User: The target is an ABC transporter substrate-binding protein from Betaproteobacteria.

Target sequence: MTKFLLSLLLVPLSAIAQQYPSKPIRVVVPYTAGGPADLLVRGLGQKLNEVWGQQVVVENKPGANEIIAAQDIAKSPADGYNYLLASDAVFSLNQYLYSKLPYDPAKDFAPVGRVVTANLMLVVRPGLPAASVKELVDYAKKNPGKLNYGSVGAGGVNHLAFAWFNTLNGLEMQHVPYKGLVQGLQDVMTDRLDAMFAVIGGAAPLLKAGKMKGLAVSGQSRNALIPDVPTFTEAGLANFDASFYFALAAPAGTPRGLLEKFAAESGKIVTSPEFKEKYLANLGFEAVRDTPQDFAAFLVKDRELAAKKVKASGAKLD

Starting minibinder: MDFEDLLKSVREFFENDENDEFSFMSIVVDVKYLSKEEKERLIKELEKYKNALAEFLIEYIRR

The predicted pose of the binder on its target:
Amino acid sequence: MTKFLLSLLLVPLSAIAQQYPSKPIRVVVPYTAGGPADLLVRGLGQKLNEVWGQQVVVENKPGANEIIAAQDIAKSPADGYNYLLASDAVFSLNQYLYSKLPYDPAKDFAPVGRVVTANLMLVVRPGLPAASVKELVDYAKKNPGKLNYGSVGAGGVNHLAFAWFNTLNGLEMQHVPYKGLVQGLQDVMTDRLDAMFAVIGGAAPLLKAGKMKGLAVSGQSRNALIPDVPTFTEAGLANFDASFYFALAAPAGTPRGLLEKFAAESGKIVTSPEFKEKYLANLGFEAVRDTPQDFAAFLVKDRELAAKKVKASGAKLD
Amino acid sequence: MDFEDLLKSVREFFENDENDEFSFMSIVVDVKYLSKEEKERLIKELEKYKNALAEFLIEYIRR
Repeated sequence: MTKFLLSLLLVPLSAIAQQYPSKPIRVVVPYTAGGPADLLVRGLGQKLNEVWGQQVVVENKPGANEIIAAQDIAKSPADGYNYLLASDAVFSLNQYLYSKLPYDPAKDFAPVGRVVTANLMLVVRPGLPAASVKELVDYAKKNPGKLNYGSVGAGGVNHLAFAWFNTLNGLEMQHVPYKGLVQGLQDVMTDRLDAMFAVIGGAAPLLKAGKMKGLAVSGQSRNALIPDVPTFTEAGLANFDASFYFALAAPAGTPRGLLEKFAAESGKIVTSPEFKEKYLANLGFEAVRDTPQDFAAFLVKDRELAAKKVKASGAKLD
Repeated sequence: MDFEDLLKSVREFFENDENDEFSFMSIVVDVKYLSKEEKERLIKELEKYKNALAEFLIEYIRR
């Protein structure tokens, strides 16, 4: 009699456990609310809720070059309900920018996938006697140590991209770090700063208004916001990478099937025409649809390049 | 984004020494969706700032 009662009490747990997601999903974002990455994740979360019937709760945890957000997710349950959206700072750069890093980007995370790439434009002051990458390189070689490039801080993407540009072309352009974008862009626009790498979505309207000159964009193809600006490959500098990305990761040990499901649906959403038009195109962002394996393979190459860029820059943040 | 939130974002961008490209980019995108009345109010706010980006945004909004 007792054996039959035990059989009747068993609910097939496999049927309940196979439903994913079955509760709200948490996504930690290392930026304050209202920025492009925050809006992107909230838009993605809204679409995921429409598909899965589960809320995506976005938590903003800024600070320490994205390290605060990275540590939160590194210590979170590996159950498929905790994700980080972050930049290459977390996944590739910080290990070279910091002597003491309180997480291990290779050991502490399970890759999910990139969701966007943000390509940069090389911009120069309107009065600079160079209208192409070749002319800039030639002019800078004739004026060693006399040209300045800006960034919005040591170790930032603008700094690392330009230091690498210097290295690849044998240039001696000097770094001028700015506390913020206002001062850097103002100095380019007023002929006080020679050059800068800028995010395409922010720089495109300044370029169109003739406030600066755009010499090339990173990425494999021209950007639709500025179709007259060539790629670096078209301009004769193949394999130059001045891009950054936003990508999803989970705590290490998150089951692979859950990573794959989250990556597949996220990738489908961010590559849809509706999502691209609403969240990406006006910013000059490009959607990426990675599998977890694609992102893992990309990170091997990205970390090798990050070491070279940081070395070229001489940047240290601690 | 609500217009009053946009005004707050503009003030924070121009009044904080530590501003970034993403904040500027968000402002550039958001001004595209303003009404004529909202554009005039934002222009009056931007006239408080004596820098080339504020002058650019005024010209950009007026187009």

Advisor: All structures and binding outcomes here are computed predictions, not measurements.

User: The first mutant changes binder glutamate 21 to aspartate and methionine 25 to glutamate. Glu21 hydrogen-bonds to target Asn158 and touches Leu181 and Val199; Met25 lies against target Val199, Gly201, Gly202, Leu283 and Phe285. Is it predicted to be affinity-enhancing, affinity-reducing or neutral?

Advisor: Affinity-reducing, by prediction, so the starting design remains the parent. Asp21 keeps only the hydrogen bond, Glu25 loses target Phe285, and binder Asn19 loses some backbone bonds. Shorter reach or a charge in a greasy patch could be responsible.

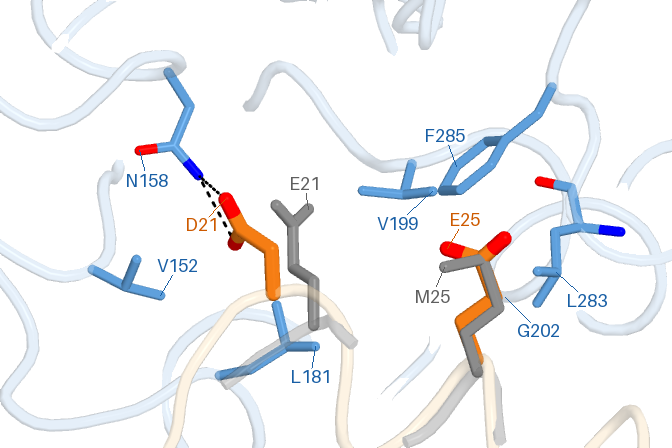
Glutamate 21 to aspartate and methionine 25 to glutamate, with old side chains gray, new ones orange, and target residues, including Asn158 and Phe285, blue. Throughout, dashed lines are the polar contacts of just the one model drawn; the text goes by what most predictions agree on, which may be fewer bonds.

User: Binder Asp20 grazes target Leu181, and binder Glu59 forms a salt bridge with target Lys211. Is predicted binding preserved, improved or reduced following aspartate 20 to leucine and glutamate 59 to glutamine?

Advisor: Greatly reduced, with no reliable pose predicted. Glutamine cannot form the salt bridge, but either mutation could be at fault.

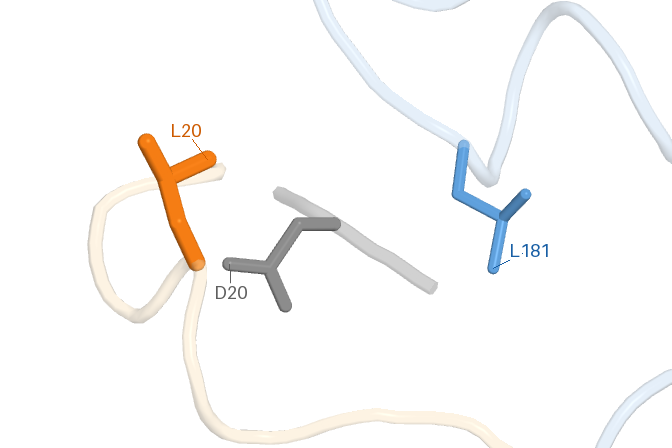
Aspartate 20 to leucine, overlaid on the parent's pose beside target Leu181.

User: Binder Ala52 touches target Gln186 and Met189, and its backbone hydrogen-bonds to Gln186. Should I prioritize alanine 52 to arginine, together with aspartate 20 to glutamate?

Advisor: No, predicted binding falls sharply. The binder's placement is uncertain, so contacts offer no explanation, though arginine may be too bulky here.

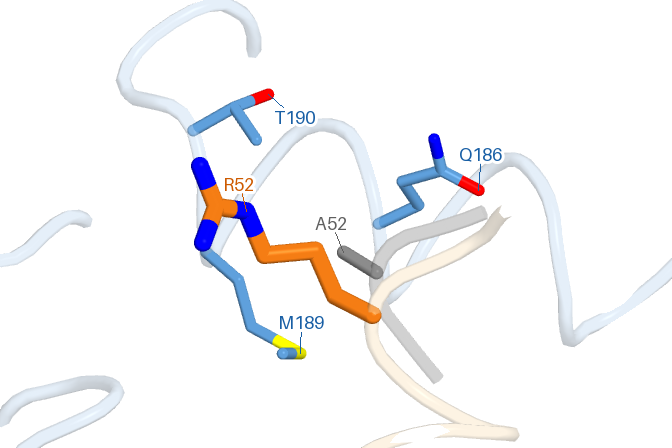
Alanine 52 to arginine near target Gln186, Met189 and Thr190.

User: Binder Ser9 has no lasting target contact, while Phe22 rests against target Pro36, Phe244, Phe246 and Phe285. Do serine 9 to leucine and phenylalanine 22 to leucine compromise recognition?

Advisor: No, predicted recognition improves greatly, and this becomes the parent. Leu9 stays off the interface, and Leu22 keeps all those partners except Phe285. Binder Asn51 gains target Val182, while binder Leu53 loses target Met189. Leucine may fit the aromatic patch more easily at 22 or stabilize the first helix at 9; the effects cannot be separated.

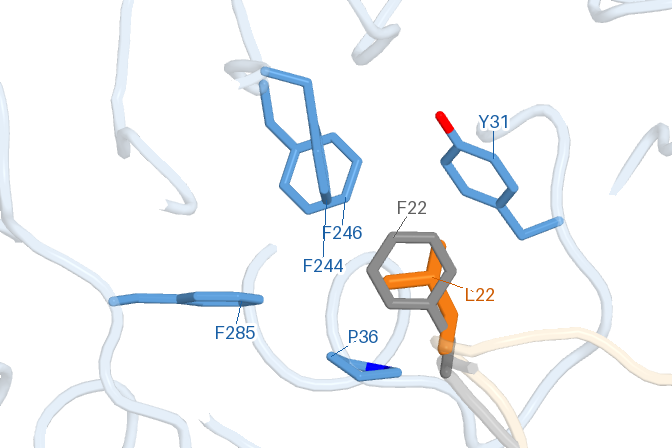
Phenylalanine 22 to leucine among target Pro36, Phe244, Phe246 and Phe285.

User: Binder Phe24 touches target Leu181, Leu185 and Gly202, and Ala52 still meets target Gln186 and Met189. How does phenylalanine 24 to tyrosine with alanine 52 to glutamate stack up against the parent?

Advisor: Far behind on predicted binding. Tyr24 adds a hydrogen bond to the target's Gly202 backbone, and Glu52 trades target Met189 for Thr190. Burying polar groups probably costs more than the new bond returns.

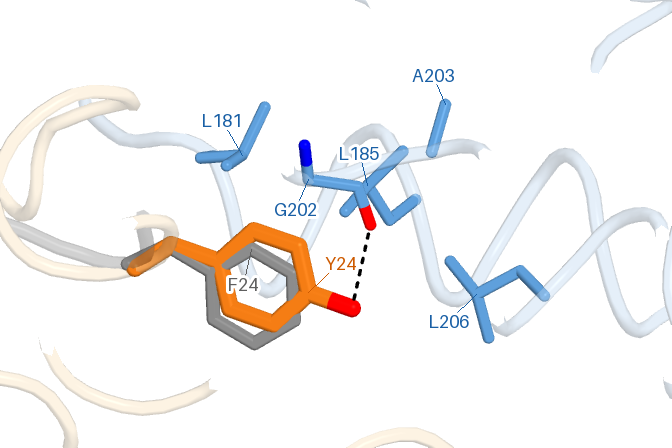
Phenylalanine 24 to tyrosine beside target Leu181, Leu185 and Gly202.

User: Binder Val29 contacts target Asn282 and Leu283, and Arg63 just brushes target Ala209. How would you classify valine 29 to alanine with arginine 63 to glutamine?

Advisor: As affinity-enhancing in the prediction, and both mutations carry forward. Ala29 retains only target Asn282, and Gln63 has no stable partner. These contacts do not explain the gain.

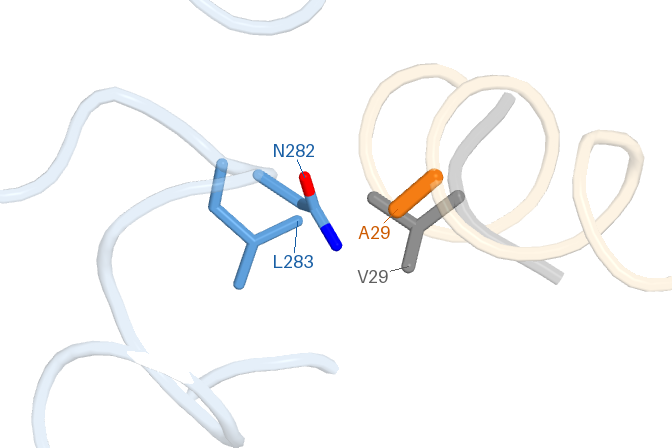
Valine 29 to alanine beside target Asn282 and Leu283.

User: Binder Glu18 skims target Lys179 and Gly180. Its loop neighbor Asn19 touches target Gly180 and Val182 and hydrogen-bonds to the backbone of Leu181 and Val182. Is binding preserved after glutamate 18 to threonine and asparagine 19 to phenylalanine?

Advisor: It is predicted to be greatly reduced. No dependable pose emerges, plausibly because phenylalanine cannot supply asparagine's side-chain hydrogen bonds, although Thr18 may contribute.

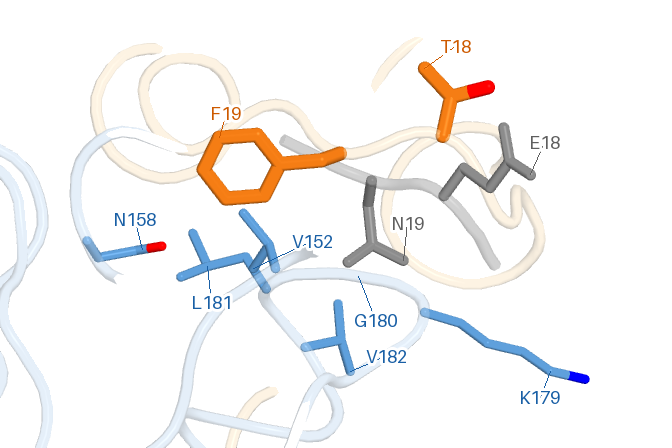
Glutamate 18 to threonine and asparagine 19 to phenylalanine near target Lys179 through Val182.

User: Should I prioritize aspartate 5 to glutamate with phenylalanine 24 to histidine? Binder Asp5 has no regular target partner, and Phe24 now meets target Leu181, Leu185, Gly202 and Leu206.

Advisor: No, expected binding drops steeply. His24 bonds to the target's Gly202 backbone but loses Leu185 and Leu206, while binder Leu22 and Asn51 lose target Phe244 and Val182, respectively. As with tyrosine, a more polar ring seems ill-suited to this leucine-rich surface.

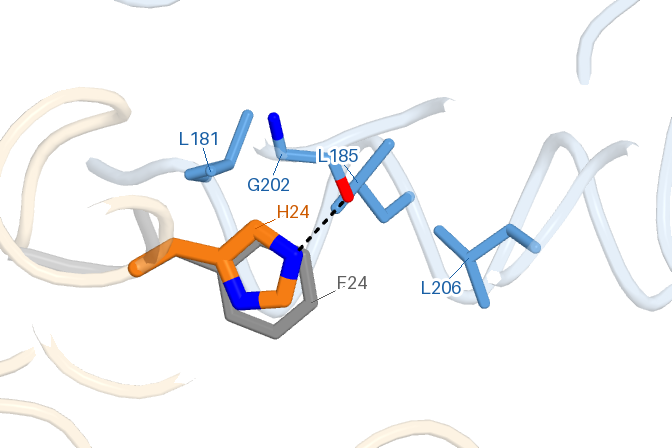
Phenylalanine 24 to histidine among target Leu181, Leu185, Gly202 and Leu206.

User: Binder Glu21 hydrogen-bonds to target Asn158 and the Val199 backbone while touching Leu181 and Val199; Ala29 rests on target Asn282. Do glutamate 21 to methionine and alanine 29 to serine compromise recognition?

Advisor: Yes, severely, in the prediction. Met21 lies against target Leu181, Ala198 and Val199 without either hydrogen bond, and Ser29 only grazes the target. Binder Asn51 and Ala52 also shed contacts, and Glu59 loses its salt bridge. Greasy contact at 21 may be a poor substitute for polar anchoring.

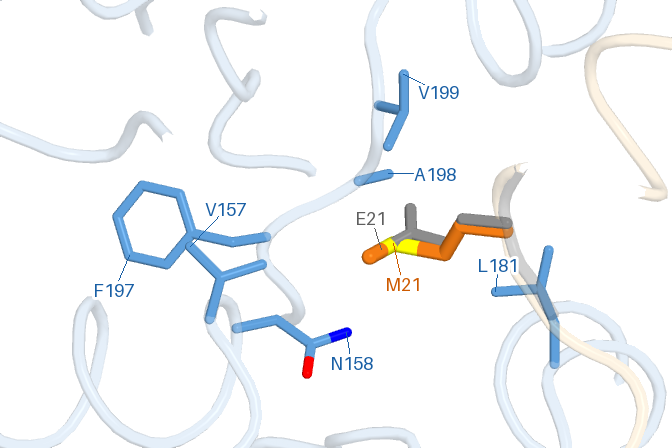
Glutamate 21 to methionine near target Asn158, Leu181, Ala198 and Val199.

User: Binder Asp17 and Ala52 hydrogen-bond through their backbones to target Gly180 and Gln186, respectively. How does aspartate 17 to asparagine with alanine 52 to isoleucine compare with the parent?

Advisor: Behind it on modelled binding. Asn17 keeps its bond, whereas Ile52 loses its own despite still touching target Gln186 and Met189. The binder's Leu22 contact with target Phe244 and its Glu59 salt bridge also disappear, suggesting that extra bulk shifts the binder.

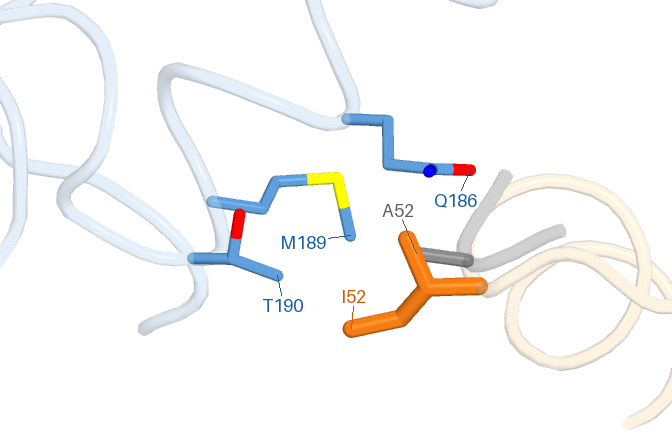
Alanine 52 to isoleucine beside target Gln186, Met189 and Thr190.

User: Binder Glu21 bonds to target Asn158 and Val199, and Leu22 meets target Pro36, Phe244 and Phe246. Classify glutamate 21 to aspartate with leucine 22 to proline.

Advisor: Strongly affinity-reducing, by prediction. There is no trustworthy pose, but aspartate shortens the reach, and proline may distort the start of the binder's second helix.

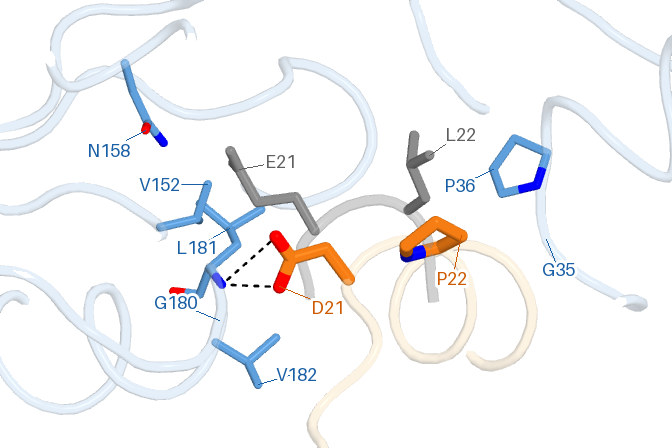
Glutamate 21 to aspartate and leucine 22 to proline near target Pro36, Asn158 and Leu181.

User: Binder Asn51 touches target Val182, and Ala52 touches target Gln186 and Met189. Is binding preserved, improved or reduced following asparagine 51 to threonine and alanine 52 to valine?

Advisor: Predicted binding is much reduced. Thr51 leaves target Val182 to bond with Gln186, which binder Leu53 also engages. Val52 keeps its backbone bond and meets target Met189 and Thr190, while binder Leu22 loses target Phe244. The local rearrangement may spoil the wider fit.

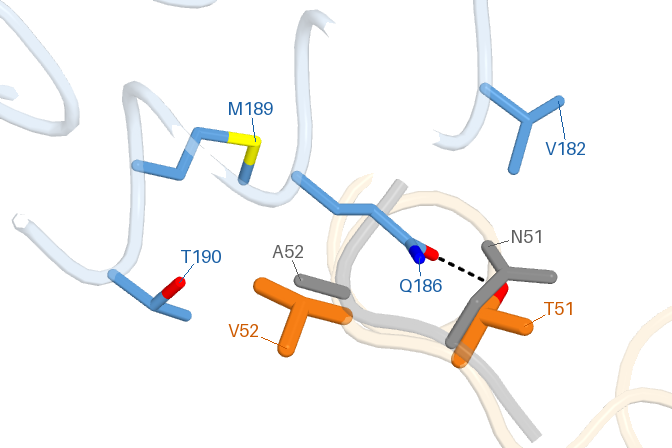
Asparagine 51 to threonine and alanine 52 to valine near target Val182, Gln186, Met189 and Thr190.

User: Binder Asn19 bonds to the target backbone at Leu181 and Val182, and Met25 covers target Val199, Gly201, Leu283 and Phe285. Should I prioritize asparagine 19 to phenylalanine with methionine 25 to tryptophan?

Advisor: No, computed binding falls heavily, with no convincing pose. Phe19 again removes side-chain hydrogen bonding, so any crowding by tryptophan cannot be judged separately.

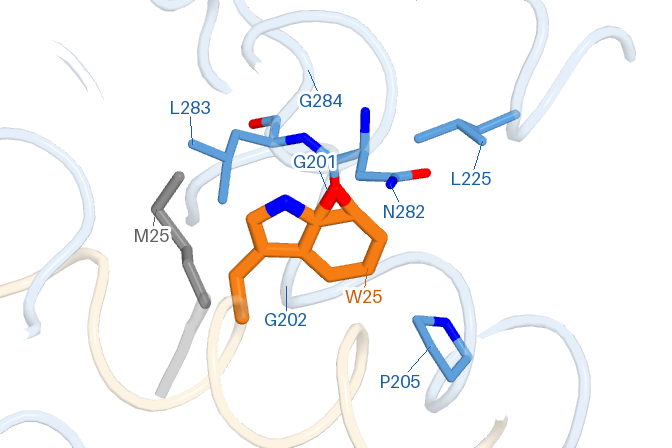
Methionine 25 to tryptophan near target Gly201, Gly202, Pro205 and Leu283.

User: Binder Ala29 sits against target Asn282, which binder Lys32 scarcely reaches. Do alanine 29 to serine and lysine 32 to threonine compromise recognition?

Advisor: Yes, predicted recognition suffers badly. Ser29 only skims target Asn282 and Leu283, Thr32 has no lasting contact, and binder Ala52 loses target Met189. Serine is more polar and less helix-friendly than alanine, which could matter in both mutants carrying it.

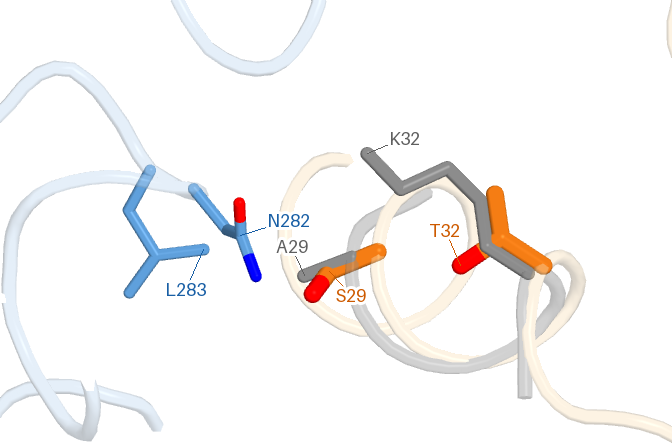
Alanine 29 to serine and lysine 32 to threonine beside target Asn282 and Leu283.

User: Binder Asp17 makes only its backbone bond to target Gly180, and Met25 still covers target Val199, Gly201, Leu283 and Phe285. How does aspartate 17 to glutamate with methionine 25 to valine stack up?

Advisor: Ahead on predicted binding, making it the new parent. Glu17 keeps the backbone bond and adds a salt bridge to target Lys179. Val25 retains all but Phe285, and binder Glu21 gains target Ala198. Glutamate's longer reach plausibly helps while valine preserves the hydrophobic fit, though neither is tested alone.

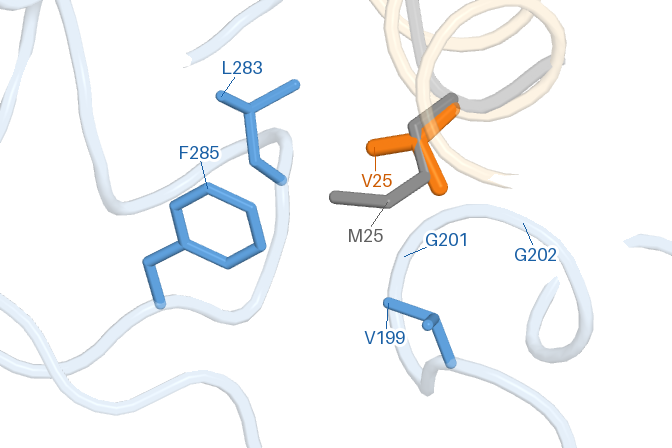
Methionine 25 to valine among target Val199, Gly201, Leu283 and Phe285.

User: Binder Asn51 touches target Val182, and Glu59 pairs with target Lys211. How would you classify asparagine 51 to aspartate with glutamate 59 to serine?

Advisor: It is expected to be strongly affinity-reducing. Asp51 still meets Val182 and binder Lys32 gains a bond to target Asn282, but Ser59 loses contact. The missing salt bridge or a charge beside valine could explain it.

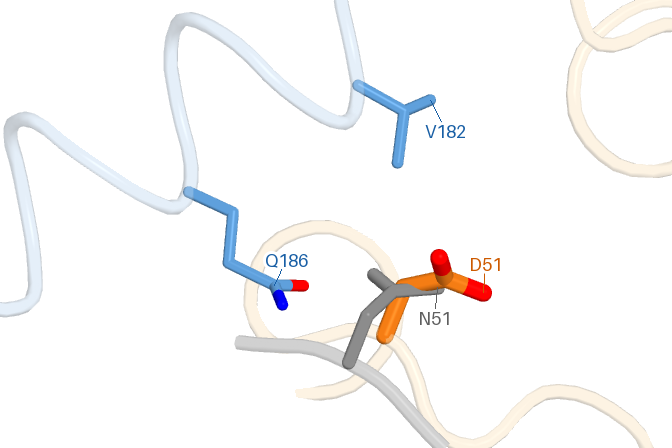
Asparagine 51 to aspartate near target Val182 and Gln186.

User: Binder Val28 rests on target Pro205, and Glu59 has its bridge to target Lys211. Is binding preserved following valine 28 to glutamine and glutamate 59 to glutamine?

Advisor: No, modelled binding is greatly reduced. Gln28 keeps Pro205 and bonds to the target's Gly202 backbone, while Gln59 hardly reaches Lys211. The added hydrogen bond apparently cannot offset a lost charge pair or a polar group on a nonpolar surface.

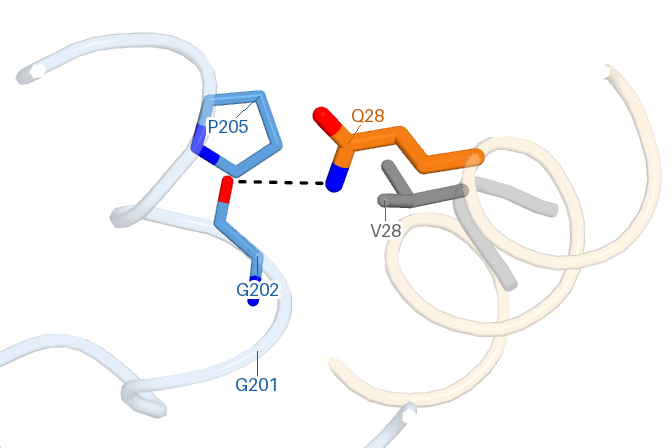
Valine 28 to glutamine beside target Gly201, Gly202 and Pro205.

User: Which design is best overall, and what does this target want?

Advisor: The best combines serine 9 to leucine, aspartate 17 to glutamate, phenylalanine 22 to leucine, methionine 25 to valine, valine 29 to alanine and arginine 63 to glutamine. It is predicted to bind far better than the start, with a confidently modelled interface.

Its sequence: MDFEDLLKLVREFFENEENDELSFVSIVADVKYLSKEEKERLIKELEKYKNALAEFLIEYIRQ

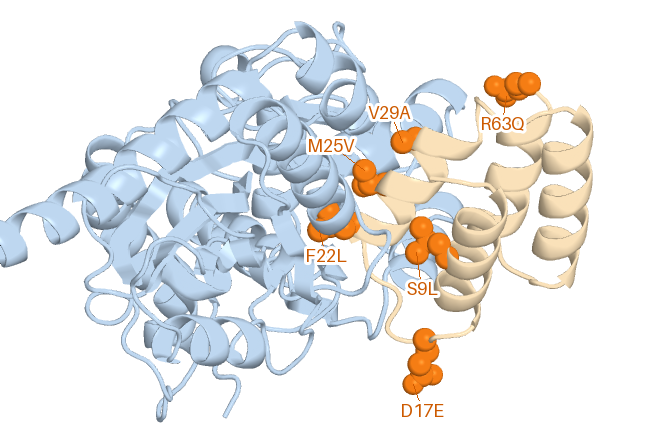
The final complex, with the target pale blue, the binder pale orange and side chains that differ from the start as orange spheres.

Because mutations come in pairs, preferences at single positions are inferences. The predictions favor polar binder anchors with sufficient reach: Glu17 for target Lys179, Asn19 for the target backbone at Leu181 and Val182, Glu21 for target Asn158 and Val199, and Glu59 for target Lys211.

Around these, they favor nonpolar binder side chains: Leu22 against target Pro36 and Phe244, Phe24 against target Leu181 and Leu185, Val25 against target Val199 and Leu283, Val28 on target Pro205, and small alanines at 29 and 52. Binder Phe13, Phe14, Leu53, Phe56 and Tyr60 cover the surface around target Val182, Pro205 and Leu206, but no mutant tests them.

The predictions disfavor removing the anchors, enlarging binder position 52, and adding polarity at 24, 25, 28 or 29, even when that brings a new hydrogen bond.